Side-chain edits in a minibinder for S-adenosylmethionine tRNA ribosyltransferase

The target was S-adenosylmethionine tRNA ribosyltransferase from Micrococcales: MSDDTQQTPAAPHSKVDDASIAATIIDLLSQRADTSSICPSDAARAVGGDHWRDLMDDTRRVARRLVAEGRVQITQGGEVVDPTEARGPIRIRWARED

The starting design was a 94-residue minibinder: MLRQIFNWYLRAFEDVYREFIREFRDILRREPDPRRRRQQLDQLRQLYEGQFRIAFEEFEYDLEKEGSGGEHRAIRLMYQVFQDYVRRIRRLMP

In silico complex, binder last:
């Protein structure tokens, strides 16, 4: 009479939701100088570790949502850009008037 | 597309570098004590060496998604760009 030992493996990154990614972006920005920025993979790595590549599309999408909510801005070349028109790598920073 | 991604990341490295330079200059302006200043500049350097590495790894990610010929040469060239930016900020340390 031998039963399987129940063992719940750690859930894969599939349980990562938008709220967790958003909270992580905000936390990372809180840890930097107010005028500093992060890139999307900073947040993806903090959430997913070695699986960060799987989270890149979600992270970029969540960053755009945070822009729409007025929490952050996305920049390229030091200029604030419209996240729906931006192409290529972005920086994420606190929303501010410049 | 491969050339376009390469050019985007050349700009991304320069953006990171300009951010570093701004913070570097702020520390020099605001911290008069040489010991504390060196500590803050060393911490800043370590942070931005990490930011250059992350930018390079994002380049690899975006390039591999594209899947066109010449990726290996572009990766080698961008690695040299990464190393050059690391050397640039190291040369600025007191």
């Amino acid at each position: 009479m031998s039963d399987d030992t129940q063992q719940t493996p750690a859930a894969p990154h599939s349980k990562v939701d938008d709220a967790s990614i958003a909270a992580t972006i905000i936390d990372l920005l809180s840890q930097r100088a107010d005028t500093s920025s992060i890139c999307p993979s900073d947040a993806a790595r903090a959430v997913g570790g070695d699986h960060w590549r799987d989270l890149m599309d979600d992270t970029r999408r969540v960053a755009r949502r945070l822009v729409a909510e007025g929490r952050v801005q996305i920049t390229q070349g030091g200029e604030v850009v419209d996240p729906t028109e931006a192409r290529g790598p972005i920086r994420i920073r606190w929303a501010r008037e410049d | 597309m491969l050339r376009q991604i390469f050019n985007w990341y050349l700009r991304a490295f320069e953006d990171v570098y300009r951010e570093f330079i701004r913070e570097f200059r702020d520390i020099l302006r605001r911290e008069p004590d040489p010991r504390r200043r060196r500590q803050q500049l060393d911490q800043l350097r370590q942070l931005y060496e990490g930011q250059f590495r992350i930018a390079f790894e994002e380049f690899e990610y975006d390039l591999e998604k594209e899947g066109s010929g010449g990726e290996h040469r572009a990766i080698r060239l961008m690695y040299q760009v990464f190393q050059d930016y690391v050397r640039r900020i190291r040369r600025l340390m007191p």

The site combined a helical patch of the target, bearing S41, D42, R45, W52, R53 and M56, with loops around S36, G77 and P89 and the strand residue R91. Binder helix 1 lay against the loops, while helix 2 mainly covered the helical patch.

All structures and changes in binding were computed, not measured. Each candidate was made from the best design so far, the reference, and compared with it.

Candidate 1. The edit was W to V at position 8 in helix 1, where tryptophan rested on target R87, G88 and P89. Predicted affinity fell, and the edit was dropped. Valine reached only P89, and binder E58 lost part of its hold on target S41, although binder D15 gained a hydrogen bond to the target G78 backbone. The contacts did not single out a cause.

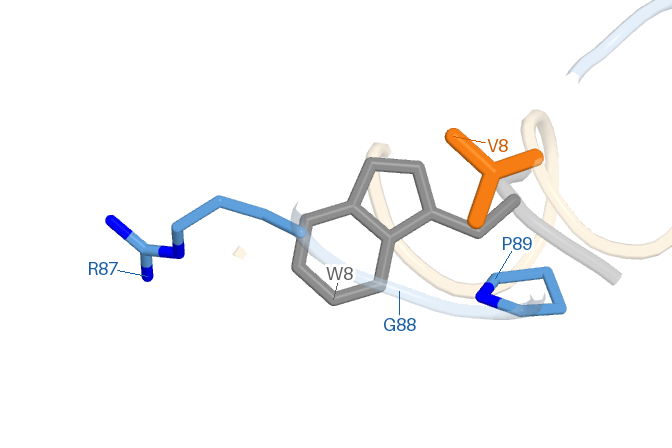
W to V at position 8 beside target R87, G88 and P89, with the old side chain gray, the new one orange and target residues blue. Dashes in these pictures mark polar contacts in a single prediction; only those that persist from model to model count as bonds in the text.

Candidate 2. E to D at position 23 in helix 1 came with E to Q at position 58 in helix 2. Binder E23 had hydrogen-bonded to target S36, while E58 touched target M56 and bonded to both the side chain and backbone of target S41. The pair was predicted to weaken binding and was not kept. D23 scarcely reached S36, and Q58 lost the backbone bond, so either edit could have been responsible.

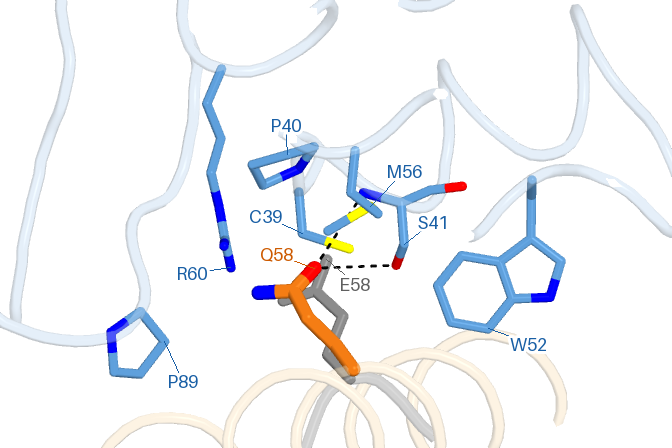
E to Q at position 58, with target C39, S41, M56 and R60.

Candidate 3. Q to K at position 51 was combined with E to Y at position 58, both in helix 2. Binder Q51 had bridged target D42 and R91 through hydrogen bonds, and E58 had held target S41. The candidate underperformed badly in silico and was discarded. It could not be placed reliably on the target, leaving no contacts to interpret.

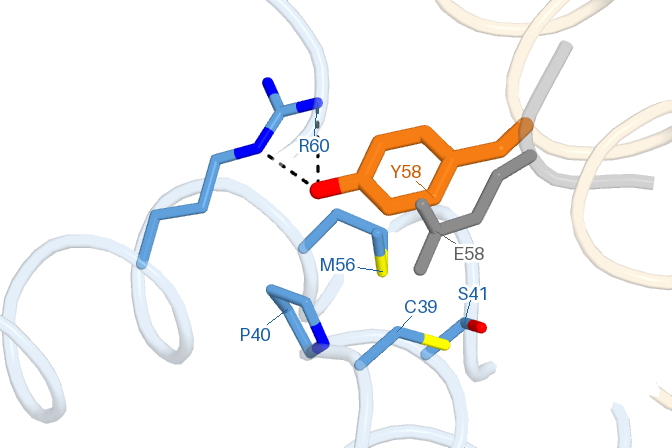
E to Y at position 58, near target C39, S41, M56 and R60.

Candidate 4. The edits were E to Q at position 19 in helix 1 and Y to F at position 61 in helix 2. Binder E19 had engaged target S36 and S37 and formed a salt bridge with target R91; Y61 lay on target W52, R53 and M56. Predicted affinity was about unchanged, and the reference stayed. Q19 lost the salt bridge but bonded to both serines, while F61 still covered R53 and M56. Neither the charge nor the hydroxyl appeared essential.

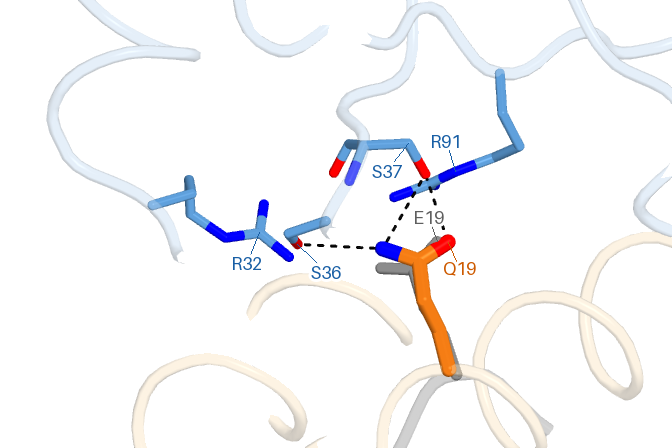
E to Q at position 19, among target R32, S36, S37 and R91.

Candidate 5. V to E at position 16 replaced a helix 1 residue that only grazed target R91, and D to Y at position 62 replaced a helix 2 acid paired with target R60. Together they were predicted to destabilize the complex greatly, and neither was kept. Y62 hydrogen-bonded to R60 and touched target P89. E16 formed salt bridges with target R32 and R91 but sat near target D42, and binder E19 and L47 lost contacts. Charge repulsion may have contributed, though the edits were not separated.

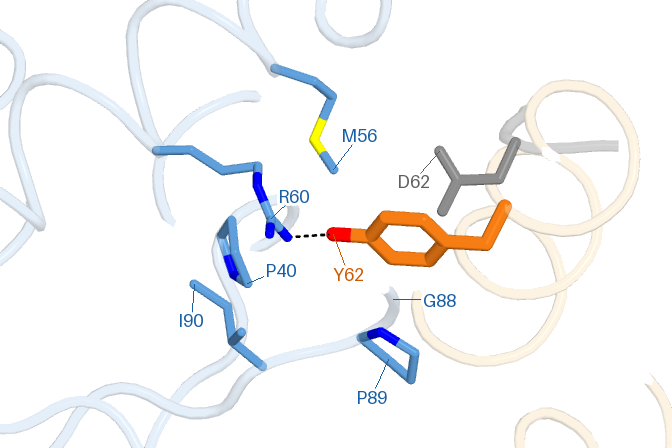
D to Y at position 62, with target M56, R60 and P89.

Candidate 6. E to Y at position 58 was made alone, replacing the glutamate bonded to target S41. Predicted affinity fell steeply, so the glutamate stayed. Tyrosine lay against target C39, M56 and R60 and hydrogen-bonded to R60, and binder E23 gained a salt bridge with target R32. These gains apparently could not replace the bonds to S41.

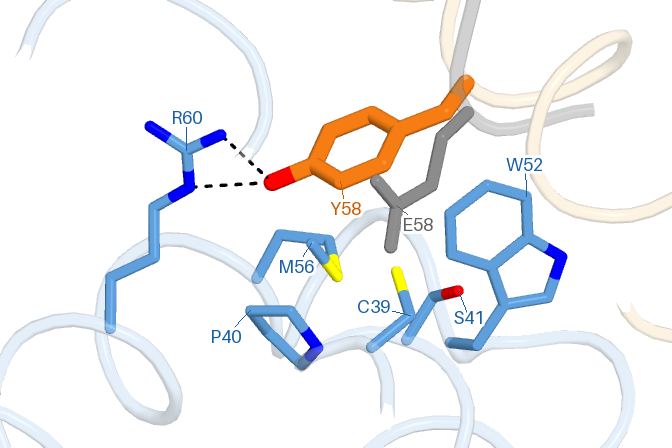
E to Y at position 58, beside target C39, S41, W52, M56 and R60.

Candidate 7. E to F at position 58 replaced the same partner of target S41. It was predicted to be very harmful and was dropped. The ring contacted target C39, W52, M56 and R60 but offered S41 no hydrogen bond. A carboxylate can accept bonds from a serine hydroxyl and a backbone amide together, which probably explained its advantage over both aromatics.

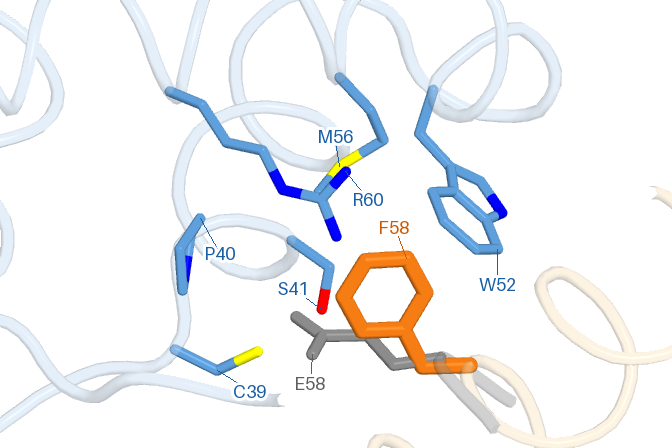
E to F at position 58, beside target C39, S41, W52, M56 and R60.

Candidate 8. W to E at position 8 came with S to L at position 68. The tryptophan had covered target R87, G88 and P89, whereas the serine, in a binder loop, had no lasting target contact. The pair outperformed in silico and became the reference. E8 lay on G88 and P89, L68 made no consistent contact either, and binder Y61 gained a hydrogen bond to target D57. This comparison alone could not assign the credit.

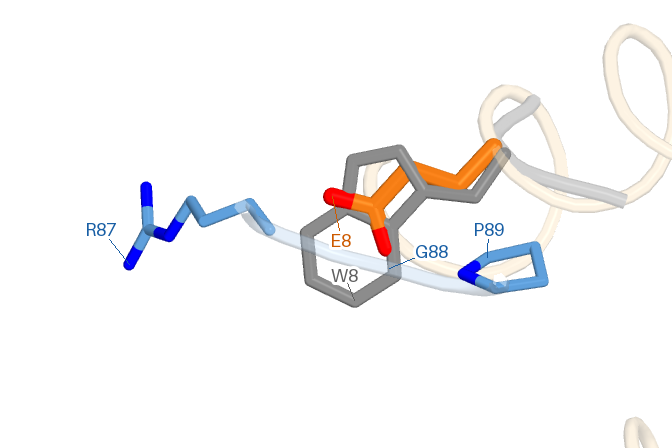
W to E at position 8, against target R87, G88 and P89.

Candidate 9. E to W at position 8 reverted the residue on target G88 and P89 while retaining binder L68. The edit was predicted to be harmless but no help, so E8 remained. Tryptophan recovered its contact with target R87. Since the two residues performed alike, the preceding gain probably came from L68, for reasons the contacts did not reveal.

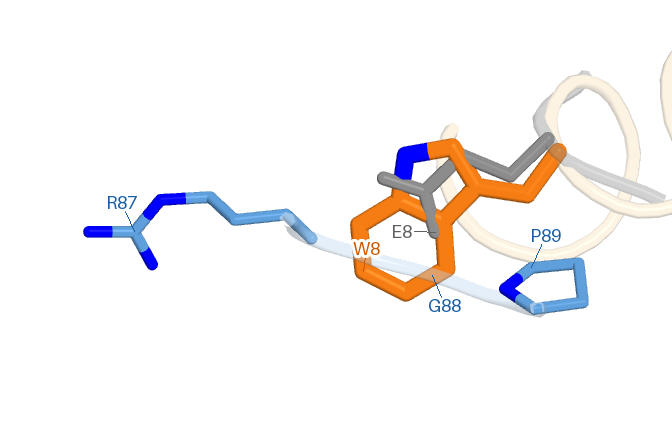
E to W at position 8, against target R87, G88 and P89.

Candidate 10. Y to Q at position 61 was paired with D to E at position 62. Binder Y61 had contacted target W52, R53, M56 and D57, and D62 had paired with target R60. The edits were predicted to destabilize the complex and were set aside. Q61 kept only W52 and R53, while E62 switched to target R87. Poorer coverage of M56 was a plausible cause, but so was the redirected acid.

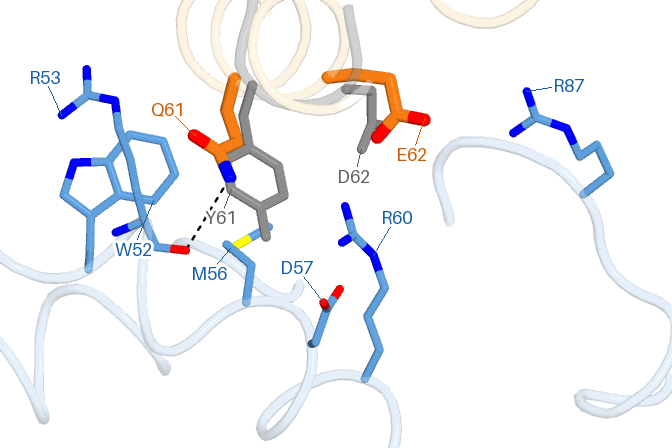
Y to Q at position 61 and D to E at position 62, with target W52, R53, M56, R60 and R87.

Candidate 11. E to Y at position 23 replaced a hydrogen-bond partner of target S36, and Y to W at position 61 enlarged the ring over target W52, R53 and M56. The candidate underperformed in silico, leaving the reference in place. Y23 bonded to target T35 and S36, and W61 exchanged the bond to target D57 for one to the R53 backbone. Binder D62, however, lost its salt bridge with target R60. The two bulkier residues may have shifted the fit.

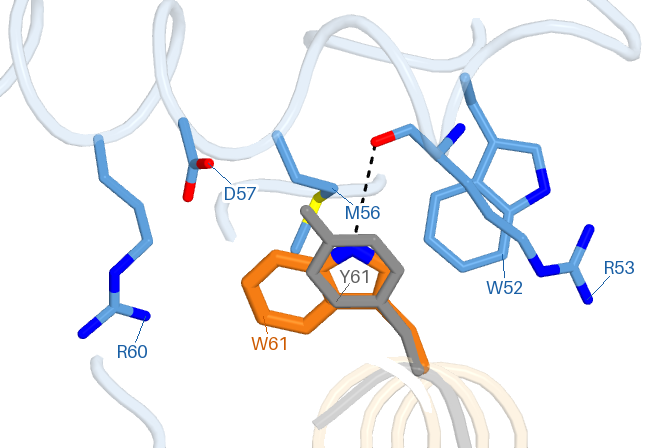
Y to W at position 61, with target W52, R53, M56 and D57.

Candidate 12. I to A at position 54 shortened a helix 2 side chain that pressed against target C39 and R45. Predicted affinity rose, and alanine was carried forward. It only brushed target C39, S41 and R45. The branched isoleucine may have crowded this largely polar patch, between the hydrogen bonds made by binder Q51 and E58.

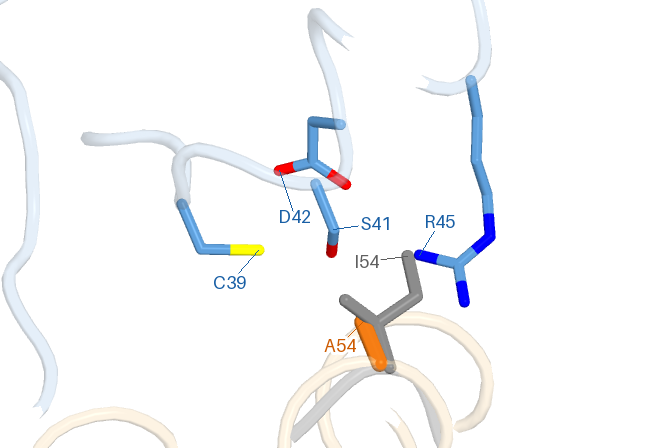
I to A at position 54, facing target C39, S41, D42 and R45.

Candidate 13. E to W at position 8, on target G88 and P89, was tried with binder A54 now present. Predicted affinity held about level, and E8 stayed. Tryptophan again reached target R87, and binder E19 gained contact with target S37. Covering more of the target loop at R87 seemed to offer little.

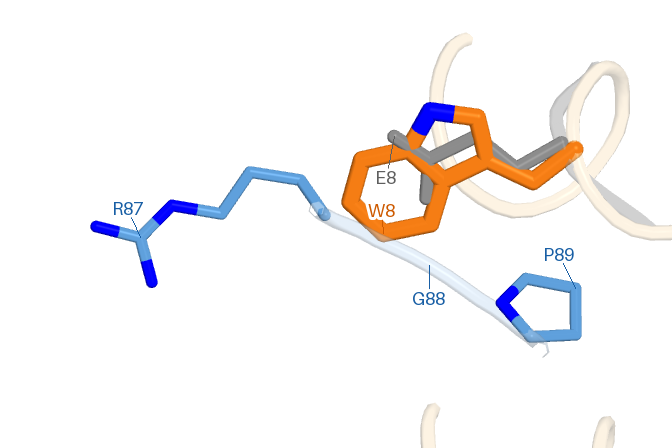
E to W at position 8, alongside target R87, G88 and P89.

Candidate 14. Y to R at position 61 replaced the ring that lay on target W52, R53 and M56 and bonded to target D57. It was predicted to be harmless, though it was not adopted. Arginine preserved the packing, bonded to the R53 backbone and formed a salt bridge with D57. Binder E58 and D62 lost salt bridges with target R60, perhaps cancelling those gains.

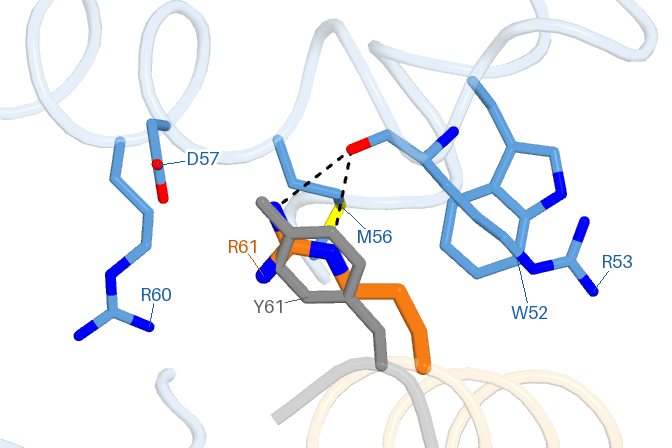
Y to R at position 61, with target W52, R53, M56, D57 and R60.

Candidate 15. Q to Y at position 51 changed the residue bridging target D42 and R91. It was predicted to weaken binding severely and was rejected. Tyrosine lay against target R32 and D42 and hydrogen-bonded to R32, but both original bonds were gone. A glutamine amide can donate to an acid while accepting from an arginine, an arrangement the larger ring probably could not reproduce here.

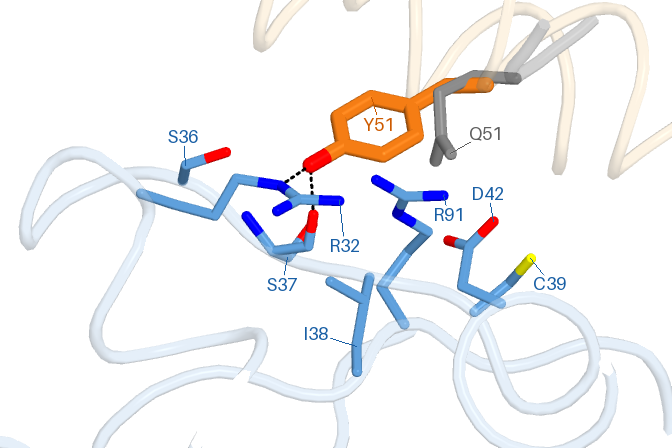
Q to Y at position 51, among target R32, D42 and R91.

Candidate 16. E to G at position 8 accompanied R to Q at position 22, also in helix 1. Binder E8 had rested on target G88 and P89, and R22 had bonded to the target T35 backbone. Predicted affinity hardly moved, and the reference stood. G8 and Q22 made only glancing contact with P89 and T35, respectively, suggesting that neither original side chain contributed much. The tolerance of glycine also argued against lost packing as the reason valine fared poorly.

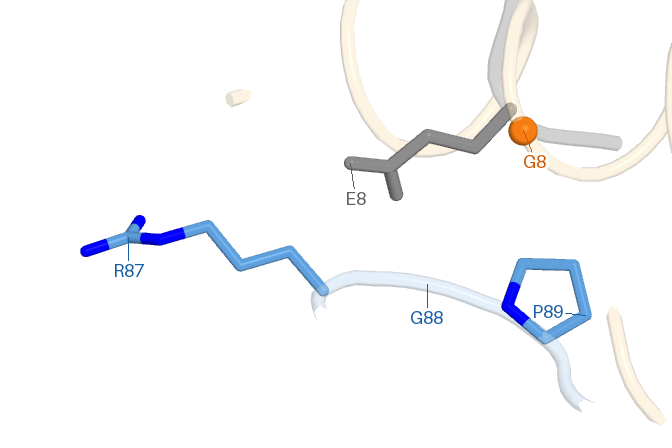
E to G at position 8, next to target R87, G88 and P89.

Candidate 17. E to L at position 23 and D to A at position 62 removed acids that had engaged target S36 and R60, respectively. The pair was predicted to strengthen binding and became the reference. L23 skimmed target A33, T35 and S36, and A62 had no persistent partner. Binder E19 settled against target S36 and S37, and binder E64 paired with target R53, while binder E58 and Y61 lost their links to target R60 and D57. The gain may have come from this resettling, and could not be assigned to either edit.

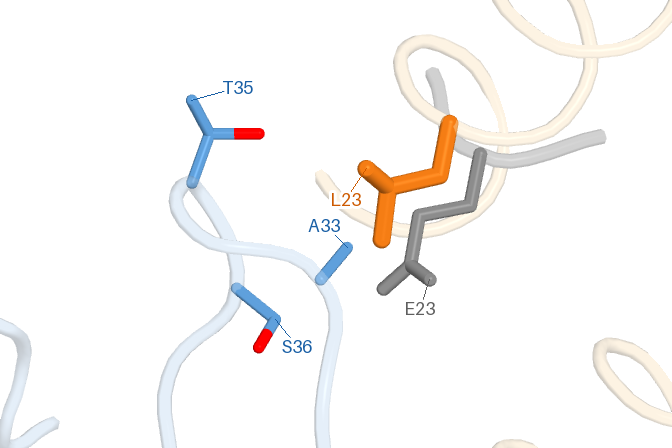
E to L at position 23, beside target A33, T35 and S36.

Candidate 18. D to E at position 15 lengthened the helix 1 acid bonded to the target G77 backbone, and Y to L at position 61 replaced the ring on target W52, R53 and M56. The pair was predicted to be roughly neutral and was not retained. E15 extended its reach to target T75, G78 and R91, and L61 preserved the packing, but binder E64 lost its salt bridge with R53. An aromatic ring seemed dispensable, although the edits might have offset each other.

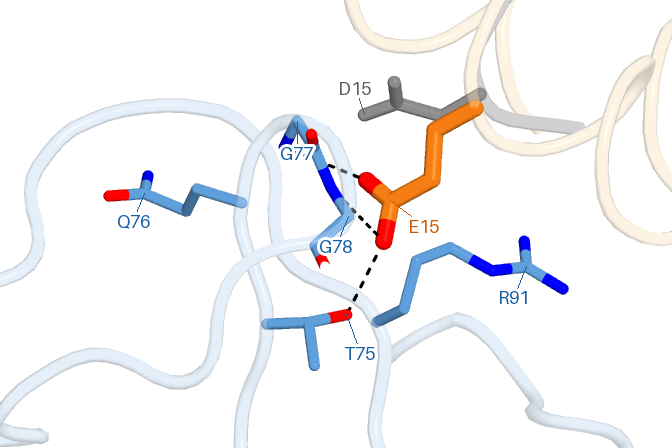
D to E at position 15, with target T75, G77, G78 and R91.

Candidate 19. V to D at position 16 replaced the valine at the fringe of target R91. Predicted affinity fell sharply, and valine was kept. D16 formed a salt bridge with R91, but binder E19 lost its packing on target S36 and its hydrogen bonds to target S37. Both acids tried here coincided with a disturbed E19, suggesting competition between neighboring carboxylates around R91.

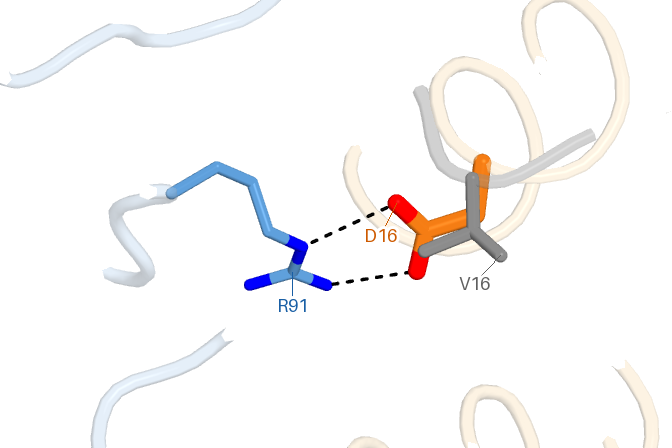
V to D at position 16, beside target R91.

The best design overall was candidate 17: MLRQIFNEYLRAFEDVYREFIRLFRDILRREPDPRRRRQQLDQLRQLYEGQFRAAFEEFEYALEKEGLGGEHRAIRLMYQVFQDYVRRIRRLMP

It carried W to E at position 8, E to L at position 23, I to A at position 54, D to A at position 62 and S to L at position 68. It far outperformed the starting design in silico, and its interface was predicted with confidence.

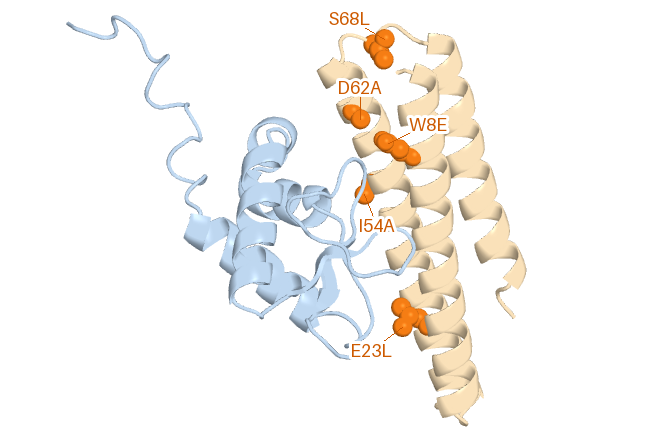
The whole final complex, with the target pale blue, the binder pale orange and side chains that differ from the start as orange spheres.

Against this target, the predictions favored a well-fitted polar center: glutamine at binder position 51 between target D42 and R91, glutamate at 58 against target S41, and a small alanine at 54 between them. Position 19 suited a hydrogen-bonding partner for target S36 and S37, either glutamate or, in a paired edit, glutamine. Position 61 suited a side chain able to cover target R53 and M56, with tyrosine and arginine comparable and phenylalanine and leucine tolerated in paired edits. Binder Y9 and A12 on target P89, and the salt bridges from binder E57 and K65, were present at both start and finish, but those positions were never varied.

At the edges, the predictions favored leucine at 23 together with alanine at 62, and probably leucine at 68, while position 8 accepted glutamate or tryptophan but disfavored valine. They argued most strongly against tyrosine at 51, aromatics at 58 and acids at 16, where new contacts came at the expense of hydrogen bonds already in place.